# A nanobody at the surface loops of plastocyanin

A loop valine, ringed by nanobody side chains, marked this site on bacterial plastocyanin, a copper protein that carries electrons.

Target sequence: MQFHPLLVAGAVVLASLPAAAAEHVLAQKGKAFSVKKLQVKVGDTVKFVNEDPFAHNVFSLSDAKSFDLGSFGQGGSKTVTLDKPGTVEVECAVHPDMRMVIEVGK

Starting nanobody: EVQLLESGGGEVQPGGSLRLSCAASGFLLSESTNSWYRQAPGKQREWVSTIFTDGNTAYAESVKGRFTISRDNAKNTLYLQMSSLRAEDTAVYYCATVVPFPIDDGIIVERYWGQGTLVTVKP

Predicted complex (target, then binder):
Amino acid sequence: MQFHPLLVAGAVVLASLPAAAAEHVLAQKGKAFSVKKLQVKVGDTVKFVNEDPFAHNVFSLSDAKSFDLGSFGQGGSKTVTLDKPGTVEVECAVHPDMRMVIEVGK
Amino acid sequence: EVQLLESGGGEVQPGGSLRLSCAASGFLLSESTNSWYRQAPGKQREWVSTIFTDGNTAYAESVKGRFTISRDNAKNTLYLQMSSLRAEDTAVYYCATVVPFPIDDGIIVERYWGQGTLVTVKP
């Protein structure tokens, strides 16, 4: 009476994981954004870090994403989620020449 | 339905003072970012001062120590107290506000402008 070990071969199907949303960190320093243009994907976040010794603001009137994140002092940060494709023009309400553009792709 | 109405402009001697007012209707100034801008003849509109919802203020370098922005939430009115006025302060002064509105799936943020009030500082 021969006992044969039962081999259970499990097939592991490696499903591709969906791409994780990215966080993009930008500085506000010297009354400027650290980049003038940023390419992101829908679902990504952008974090604005104030590295100046005075308050900054970030806001946008753009249809793709409208926001006003208020004021924040040195070392403070604010975050926005980009949830629609399009062009997002970002400004600071207290420094008129502080501008950048976020291009949100699919 | 959103309205901003400036008043308080006029003629003044150098070193004089004026207070500008901006009466708002259709939204609450306490829930928006409120600013003064000015436009001198032949120049682009320039930022003067901002007050945020939390009461923090900021000023253009050219007006620091001479101008004070304030807000009366009960009257829904924005002010600019101007002192030590100079010839280069001659301009049409505009109030502006950045207003969040709720929509079905989030908010929309819009900017509104008043019609302006003229300040003339005599030579």
């Amino acid at each position: 009476m021969q006992f044969h070990p039962l081999l259970v071969a499990g097939a592991v199907v490696l499903a591709s994981l969906p791409a994780a949303a990215a966080e993009h960190v930008l500085a506000q320093k010297g009354k400027a954004f650290s980049v003038k243009k940023l390419q992101v994907k829908v679902g990504d976040t952008v974090k604005f870090v104030n590295e100046d010794p005075f308050a900054h603001n970030v806001f946008s009137l753009s249809d793709a994403k409208s926001f006003d994140l208020g004021s924040f002092g040195q070392g403070g940060s604010k975050t926005v989620t980009l949830d629609k494709p399009g062009t997002v023009e970002v400004e600071c309400a207290v420094h008129p020449d502080m501008r950048m553009v976020i291009e949100v792709g699919k | 339905e959103v309205q901003l109405l400036e008043s308080g402009g006029g003629e003044v001697q150098p070193g004089g003072s004026l207070r500008l007012s901006c009466a708002a209707s259709g939204f609450l100034l306490s829930e928006s970012t409120n600013s003064w801008y000015r436009q001198a003849p032949g120049k682009q509109r320039e930022w003067v001062s901002t007050i945020f919802t939390d009461g923090n203020t900021a000023y253009a370098e050219s007006v620091k120590g001479r101008f004070t922005i304030s807000r009366d939430n009960a009257k829904n009115t924005l002010y600019l107290q101007m002192s030590s006025l100079r010839a280069e302060d001659t301009a049409v002064y505009y109030c502006a506000t950045v207003v969040p509105f709720p929509i079905d799936d989030g908010i929309i943020v819009e900017r509104y402008w008043g019609q302006g009030t003229l300040v003339t500082v005599k030579p």

All structures and outcomes here were computed, and none was confirmed by experiment. Numbering is sequential along each chain.

The valine, target V94, lay against binder W47, T50, F52 and A58. Binder T33 and N56 hydrogen-bonded to target D68 and S71, respectively, while CDR3 reached target F59, L61, S66, F67 and E91. Each variant was ranked against the parent sequence, the best design up to that step.

## Step 1: F52->N

Next to the parent sequence, the F52->N variant was predicted to bind far worse. The phenylalanine, in CDR2, had covered target N57, S71, A93 and V94. With the smaller, polar asparagine, no reliable binding arrangement emerged, suggesting that this patch needed a broad nonpolar partner.

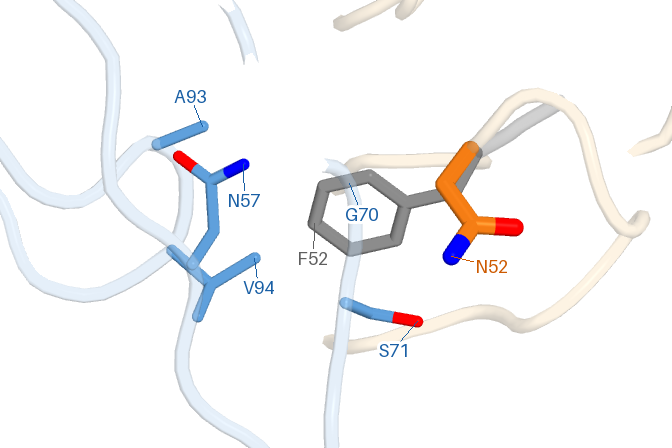
F52->N laid onto the parent pose, with the old side chain gray, the new one orange, and target N57, G70, S71, A93 and V94 blue. In every panel, a dashed line is a polar contact in that particular model; the text counts only contacts that most of the models share.

## Step 2: D104->P/I108->Q

Following D104->P/I108->Q, the modelled complex was far more stable, and both CDR3 replacements were kept. Position 104 had no lasting target contact, and 108 only grazed target S66, before and after. Binder V109 gained a backbone hydrogen bond to target S66 but left L61. Binder V98 and R111 both left target F59, the former meeting D68 instead. The loop may have been reshaped, though neither replacement was tested alone.

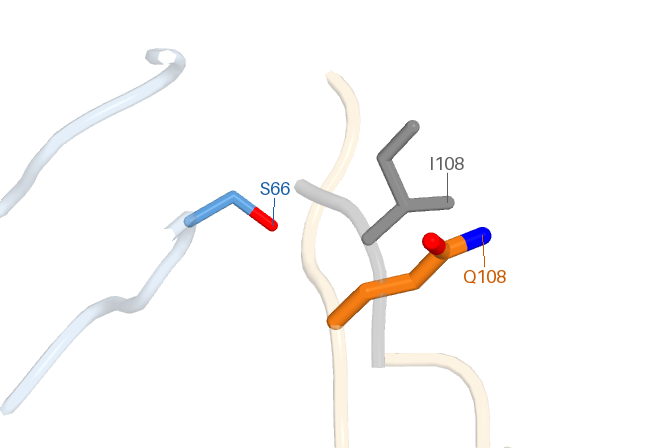
I108->Q beside target S66.

## Step 3: T53->A

With T53->A, the nanobody ranked above the parent sequence in predicted binding, and the alanine was carried forward. Neither residue at this CDR2 position steadily touched the target, so the contacts did not explain the gain.

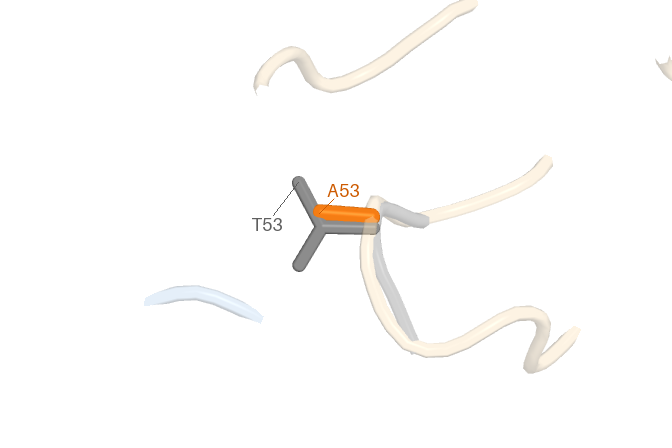
T53->A, with no target residue near enough to draw.

## Step 4: F52->E/A58->G

F52->E/A58->G probably made a far worse binder, as computed, with no dependable placement on the target. Glutamate put a charge where the ring had covered target A93 and V94, while glycine removed a methyl group from beside V94. Either loss could have contributed.

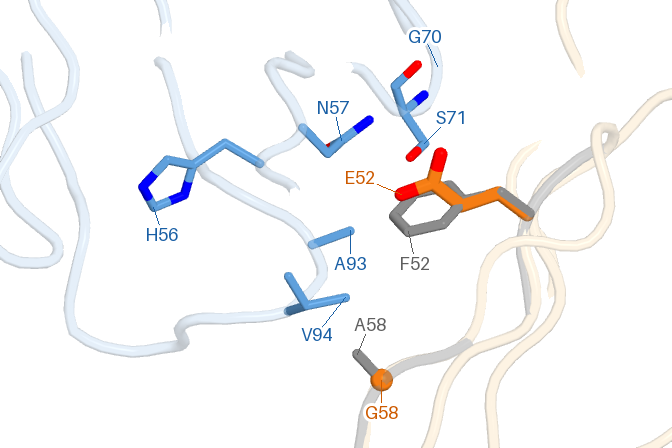
F52->E/A58->G laid onto the parent pose near target N57, S71, A93 and V94.

## Step 5: V98->L

Compared with the parent sequence, the V98->L variant was predicted to bind better, and it became the new parent. In CDR3, valine had rested against the charged target D68. The longer leucine reached target F59 and L61, plausibly better partners for a hydrocarbon side chain, while binder V109 took up contact with D68.

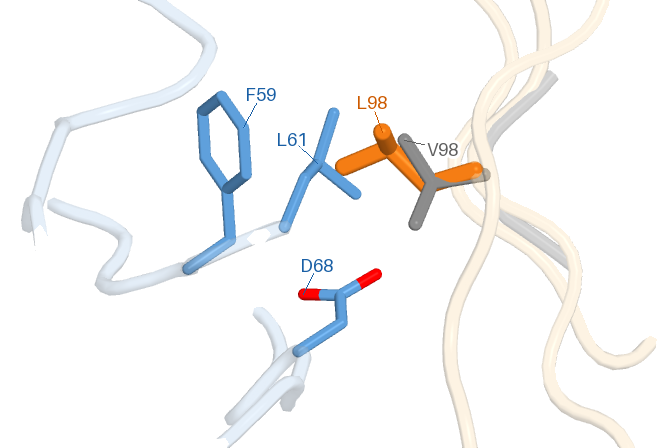
V98->L with target F59, L61 and D68.

## Step 6: F52->S

After F52->S, the computed complex was much less stable. Serine merely brushed target S71, apparently too small to replace the ring. The losses spread: binder N56 gave up its hydrogen bond to S71, and binder L98 and R111 left target L61.

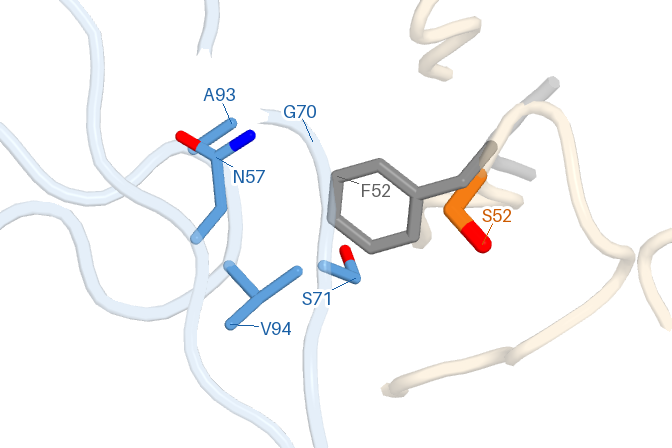
F52->S with target N57, G70, S71, A93 and V94.

## Step 7: T33->I/F52->Y

With T33->I/F52->Y, the nanobody fell far below the parent sequence in expected binding and could not be placed reliably. In CDR1, isoleucine lacked the hydroxyl for hydrogen bonding to target D68, while tyrosine added a hydroxyl to the closely surrounded ring at 52. Their effects could not be separated.

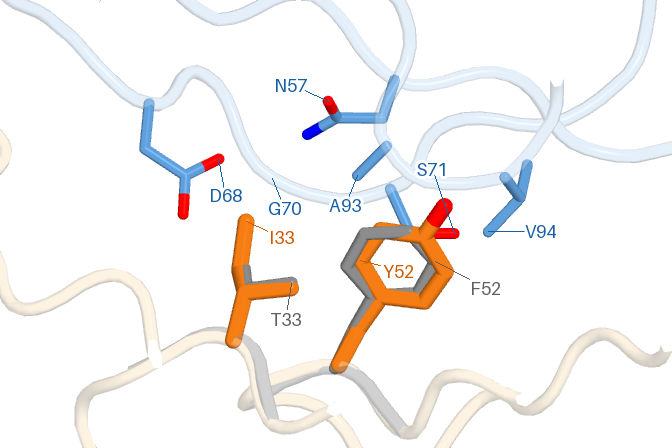
T33->I/F52->Y laid onto the parent pose near target N57, D68, S71 and V94.

## Step 8: I107->V

I107->V was probably neutral for predicted binding and was not kept. Both side chains at this CDR3 position only skimmed target S66, so losing a carbon presumably uncovered little surface.

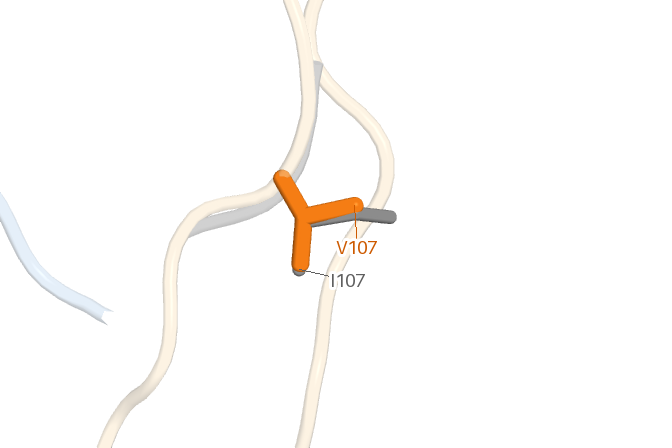
I107->V, with no target residue in drawing range.

## Step 9: L98->Y

Beside the parent sequence, the L98->Y variant was predicted to bind far more weakly. Tyrosine kept target F59 but lost L61, and binder V109 no longer nestled against target S66. A new hydrogen bond from binder D54 to target S71 did not compensate. The rigid phenol may have been too bulky for the space leucine filled.

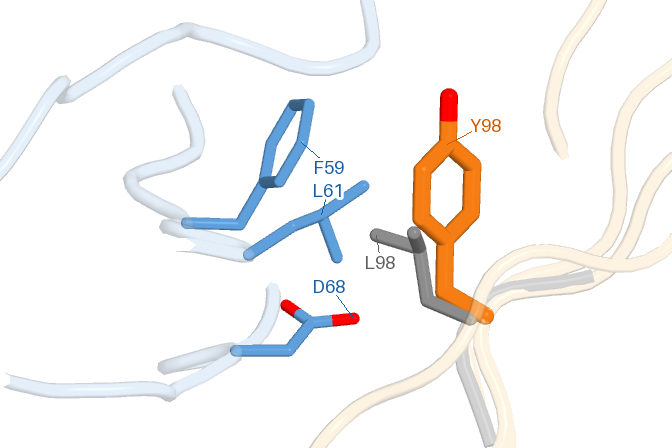
L98->Y with target F59, L61 and D68.

## Step 10: G55->D

Following G55->D, the modelled complex was about equally stable, and glycine stayed. This CDR2 position had no persistent target contact in either form, which probably let it tolerate a charge.

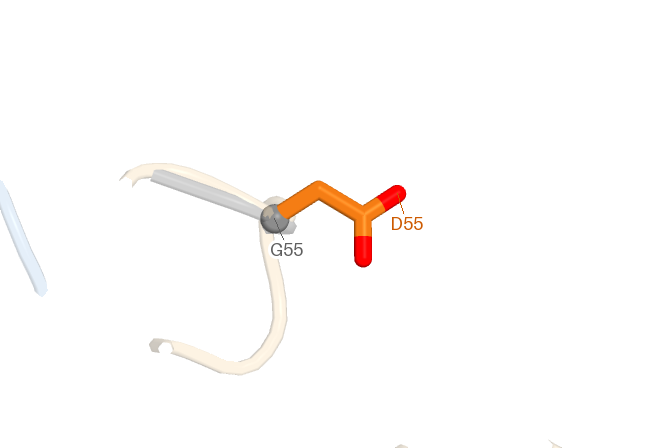
G55->D, with no target residue close enough to show.

## Step 11: V109->T/E110->R

With V109->T/E110->R, the nanobody ranked alongside the parent sequence in predicted binding, and neither CDR3 replacement was kept. Threonine retained the backbone hydrogen bond to target S66 and contact with S66 and F67, but lost L61 and D68. Position 110 only brushed target L61, whichever charge it carried.

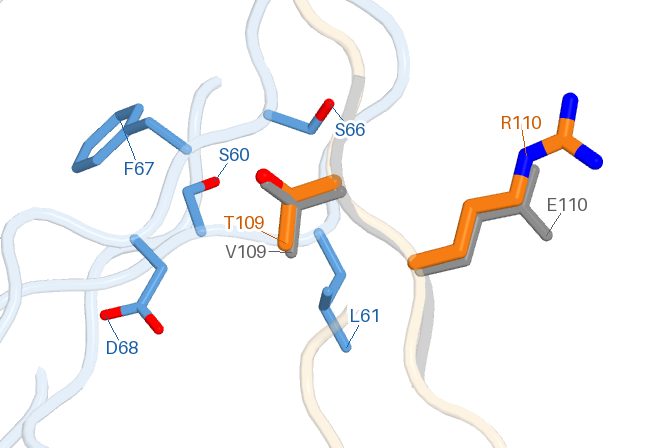
V109->T/E110->R with target L61, S66, F67 and D68.

## Step 12: V109->T

V109->T alone was computed to be a roughly neutral change, and valine stayed. Its contacts changed as in the previous step, implying that the charge reversal at 110 had mattered little. Threonine's valine-like shape and the preserved backbone bond to target S66 seemed sufficient.

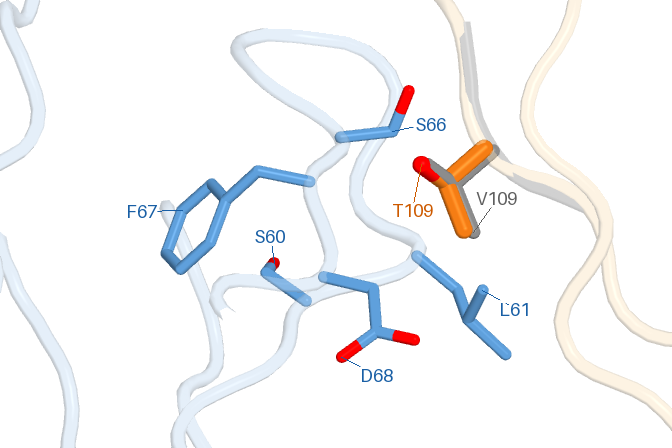
V109->T with target L61, S66, F67 and D68.

## Step 13: V109->Q/R111->I

Relative to the parent sequence, the V109->Q/R111->I variant was expected to bind far worse, and its position on the target was uncertain. Binder V109 had fitted against target L61, S66, F67 and D68, and binder R111 against F59 and L61. A longer polar residue and a shorter branched one may have disturbed this CDR3 surface, in unknown shares.

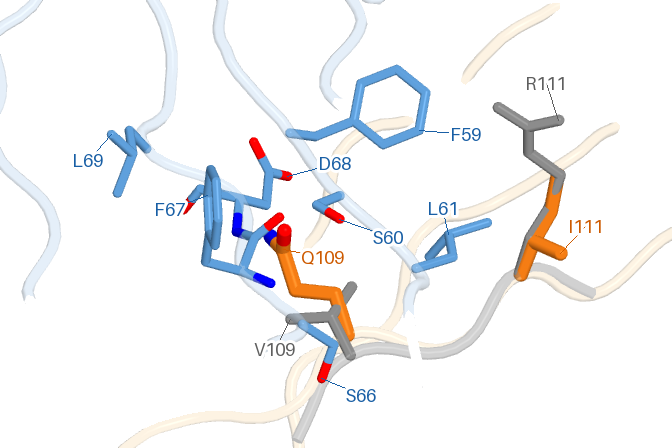
V109->Q/R111->I laid onto the parent pose near target F59, L61, S66, F67 and D68.

## Step 14: F52->P

After F52->P, the predicted complex was far less stable. Proline, with neither an aromatic face nor a backbone NH, met only target S71. Binder N56 lost its hydrogen bond, and binder L98 and V109 lost packing against target L61 and S66, respectively. A salt bridge from binder R111 to target E91 did not offset this.

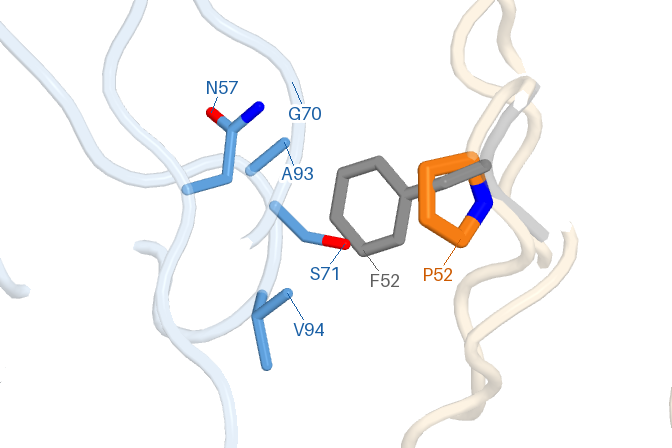
F52->P with target N57, G70, S71, A93 and V94.

## Step 15: I107->T

With I107->T, the nanobody stood about level with the parent sequence in modelled binding, and isoleucine was retained. Threonine made the same glancing contact with target S66, suggesting that this peripheral position did not need to be hydrophobic.

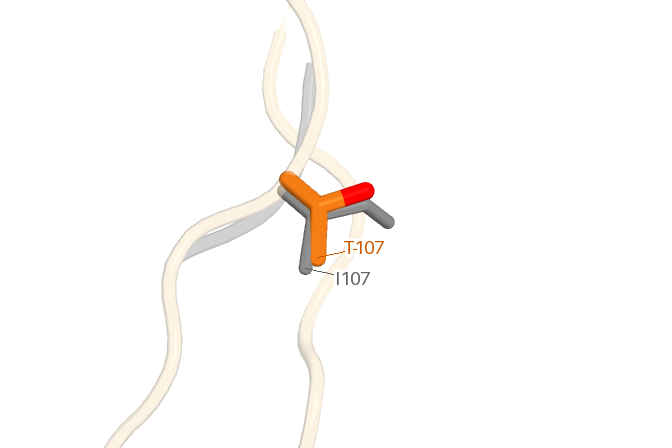
I107->T, with no target residue near enough to appear.

## Step 16: N56->V/R111->L

N56->V/R111->L was predicted to be about neutral and was not adopted. Valine replaced the CDR2 hydrogen bond to target S71 with simple packing, while binder D54 formed a bond to S71, perhaps in compensation. Leucine at 111 held target L61 but not F59, and binder L98 lost touch with L61.

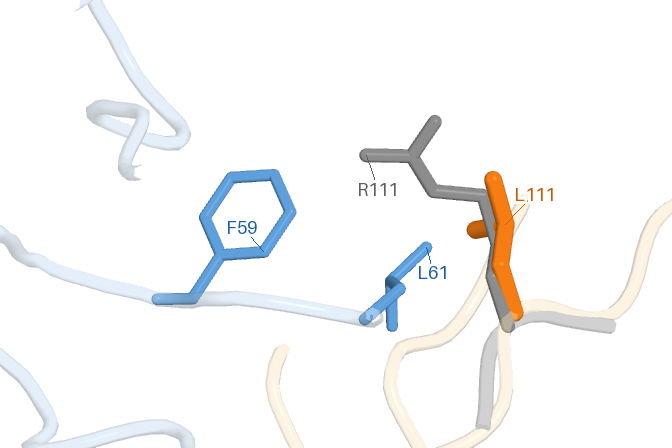
R111->L with target F59 and L61.

## Step 17: T50->Y

Next to the parent sequence, the T50->Y variant had much weaker predicted binding. Threonine in CDR2 had sat against target V94, whereas tyrosine met A93 instead, and binder V109 left target D68. The space beside V94 was probably too tight for another ring.

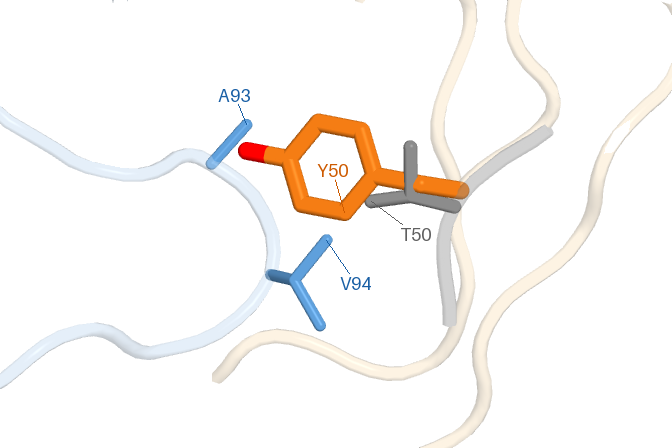
T50->Y with target A93 and V94.

## Step 18: T33->R/R111->F

Following T33->R/R111->F, the computed complex was far less stable and had no trustworthy geometry. Arginine could in principle pair with target D68, but may have been too long for threonine's place. Phenylalanine simultaneously altered the side chain facing target F59 and L61, leaving the cause unresolved.

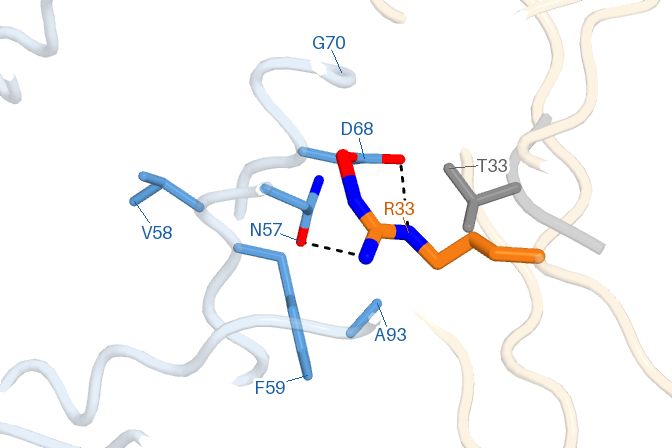
T33->R with target N57, F59, D68 and G70.

## Step 19: F52->L

With F52->L, the nanobody ranked below the parent sequence in predicted binding. Leucine kept target N57, S71 and V94 but lost G70 and A93. Binder T50 now touched target A93 and hydrogen-bonded to its backbone, and binder D54 bonded to target S71. The penalty was milder than for other variants at 52, suggesting that nonpolar bulk partly substituted for the ring.

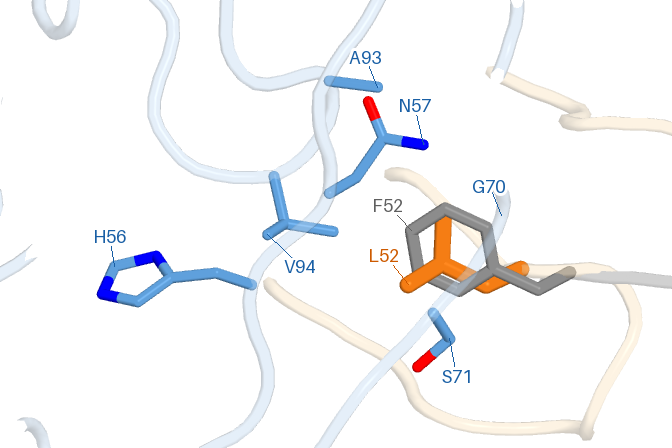
F52->L with target N57, G70, S71, A93 and V94.

## What the target favored

The highest-ranked design carried T53->A/V98->L/D104->P/I108->Q. It was predicted to bind far better than the start, with a confidently modelled interface.

Final sequence: EVQLLESGGGEVQPGGSLRLSCAASGFLLSESTNSWYRQAPGKQREWVSTIFADGNTAYAESVKGRFTISRDNAKNTLYLQMSSLRAEDTAVYYCATLVPFPIPDGIQVERYWGQGTLVTVKP

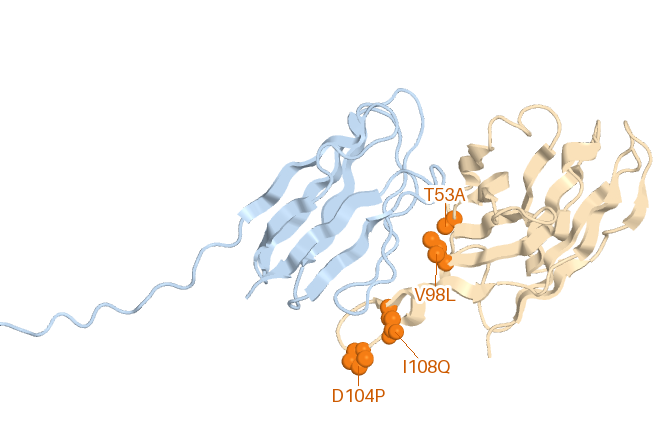
The final complex, with the target pale blue, the binder pale orange and side chains that differ from the start as orange spheres.

The predictions favored phenylalanine at binder 52, spread across target N57, G70, S71, A93 and V94. Leucine was a poorer substitute, and asparagine, serine and proline were far poorer. Binder W47 and the small T50 and A58 completed the enclosure of target V94, where tyrosine at 50 was strongly disfavored. Binder T33 supplied a short hydrogen-bonding partner for target D68, although its importance was never isolated.

In CDR3, the predictions favored leucine at 98, over valine or tyrosine, against target F59 and L61. They accepted valine or threonine at 109, its backbone bonded to target S66. Binder A53 and the P104/Q108 pair helped despite little direct contact, while positions 55, 107 and 110 tolerated the replacements tried, as did 56 and 111 when changed together. Overall, the modelled site preferred closely sized nonpolar side chains flanked by hydrogen bonds, and the clearest things to avoid were losing the ring at 52 and crowding positions 50 or 98.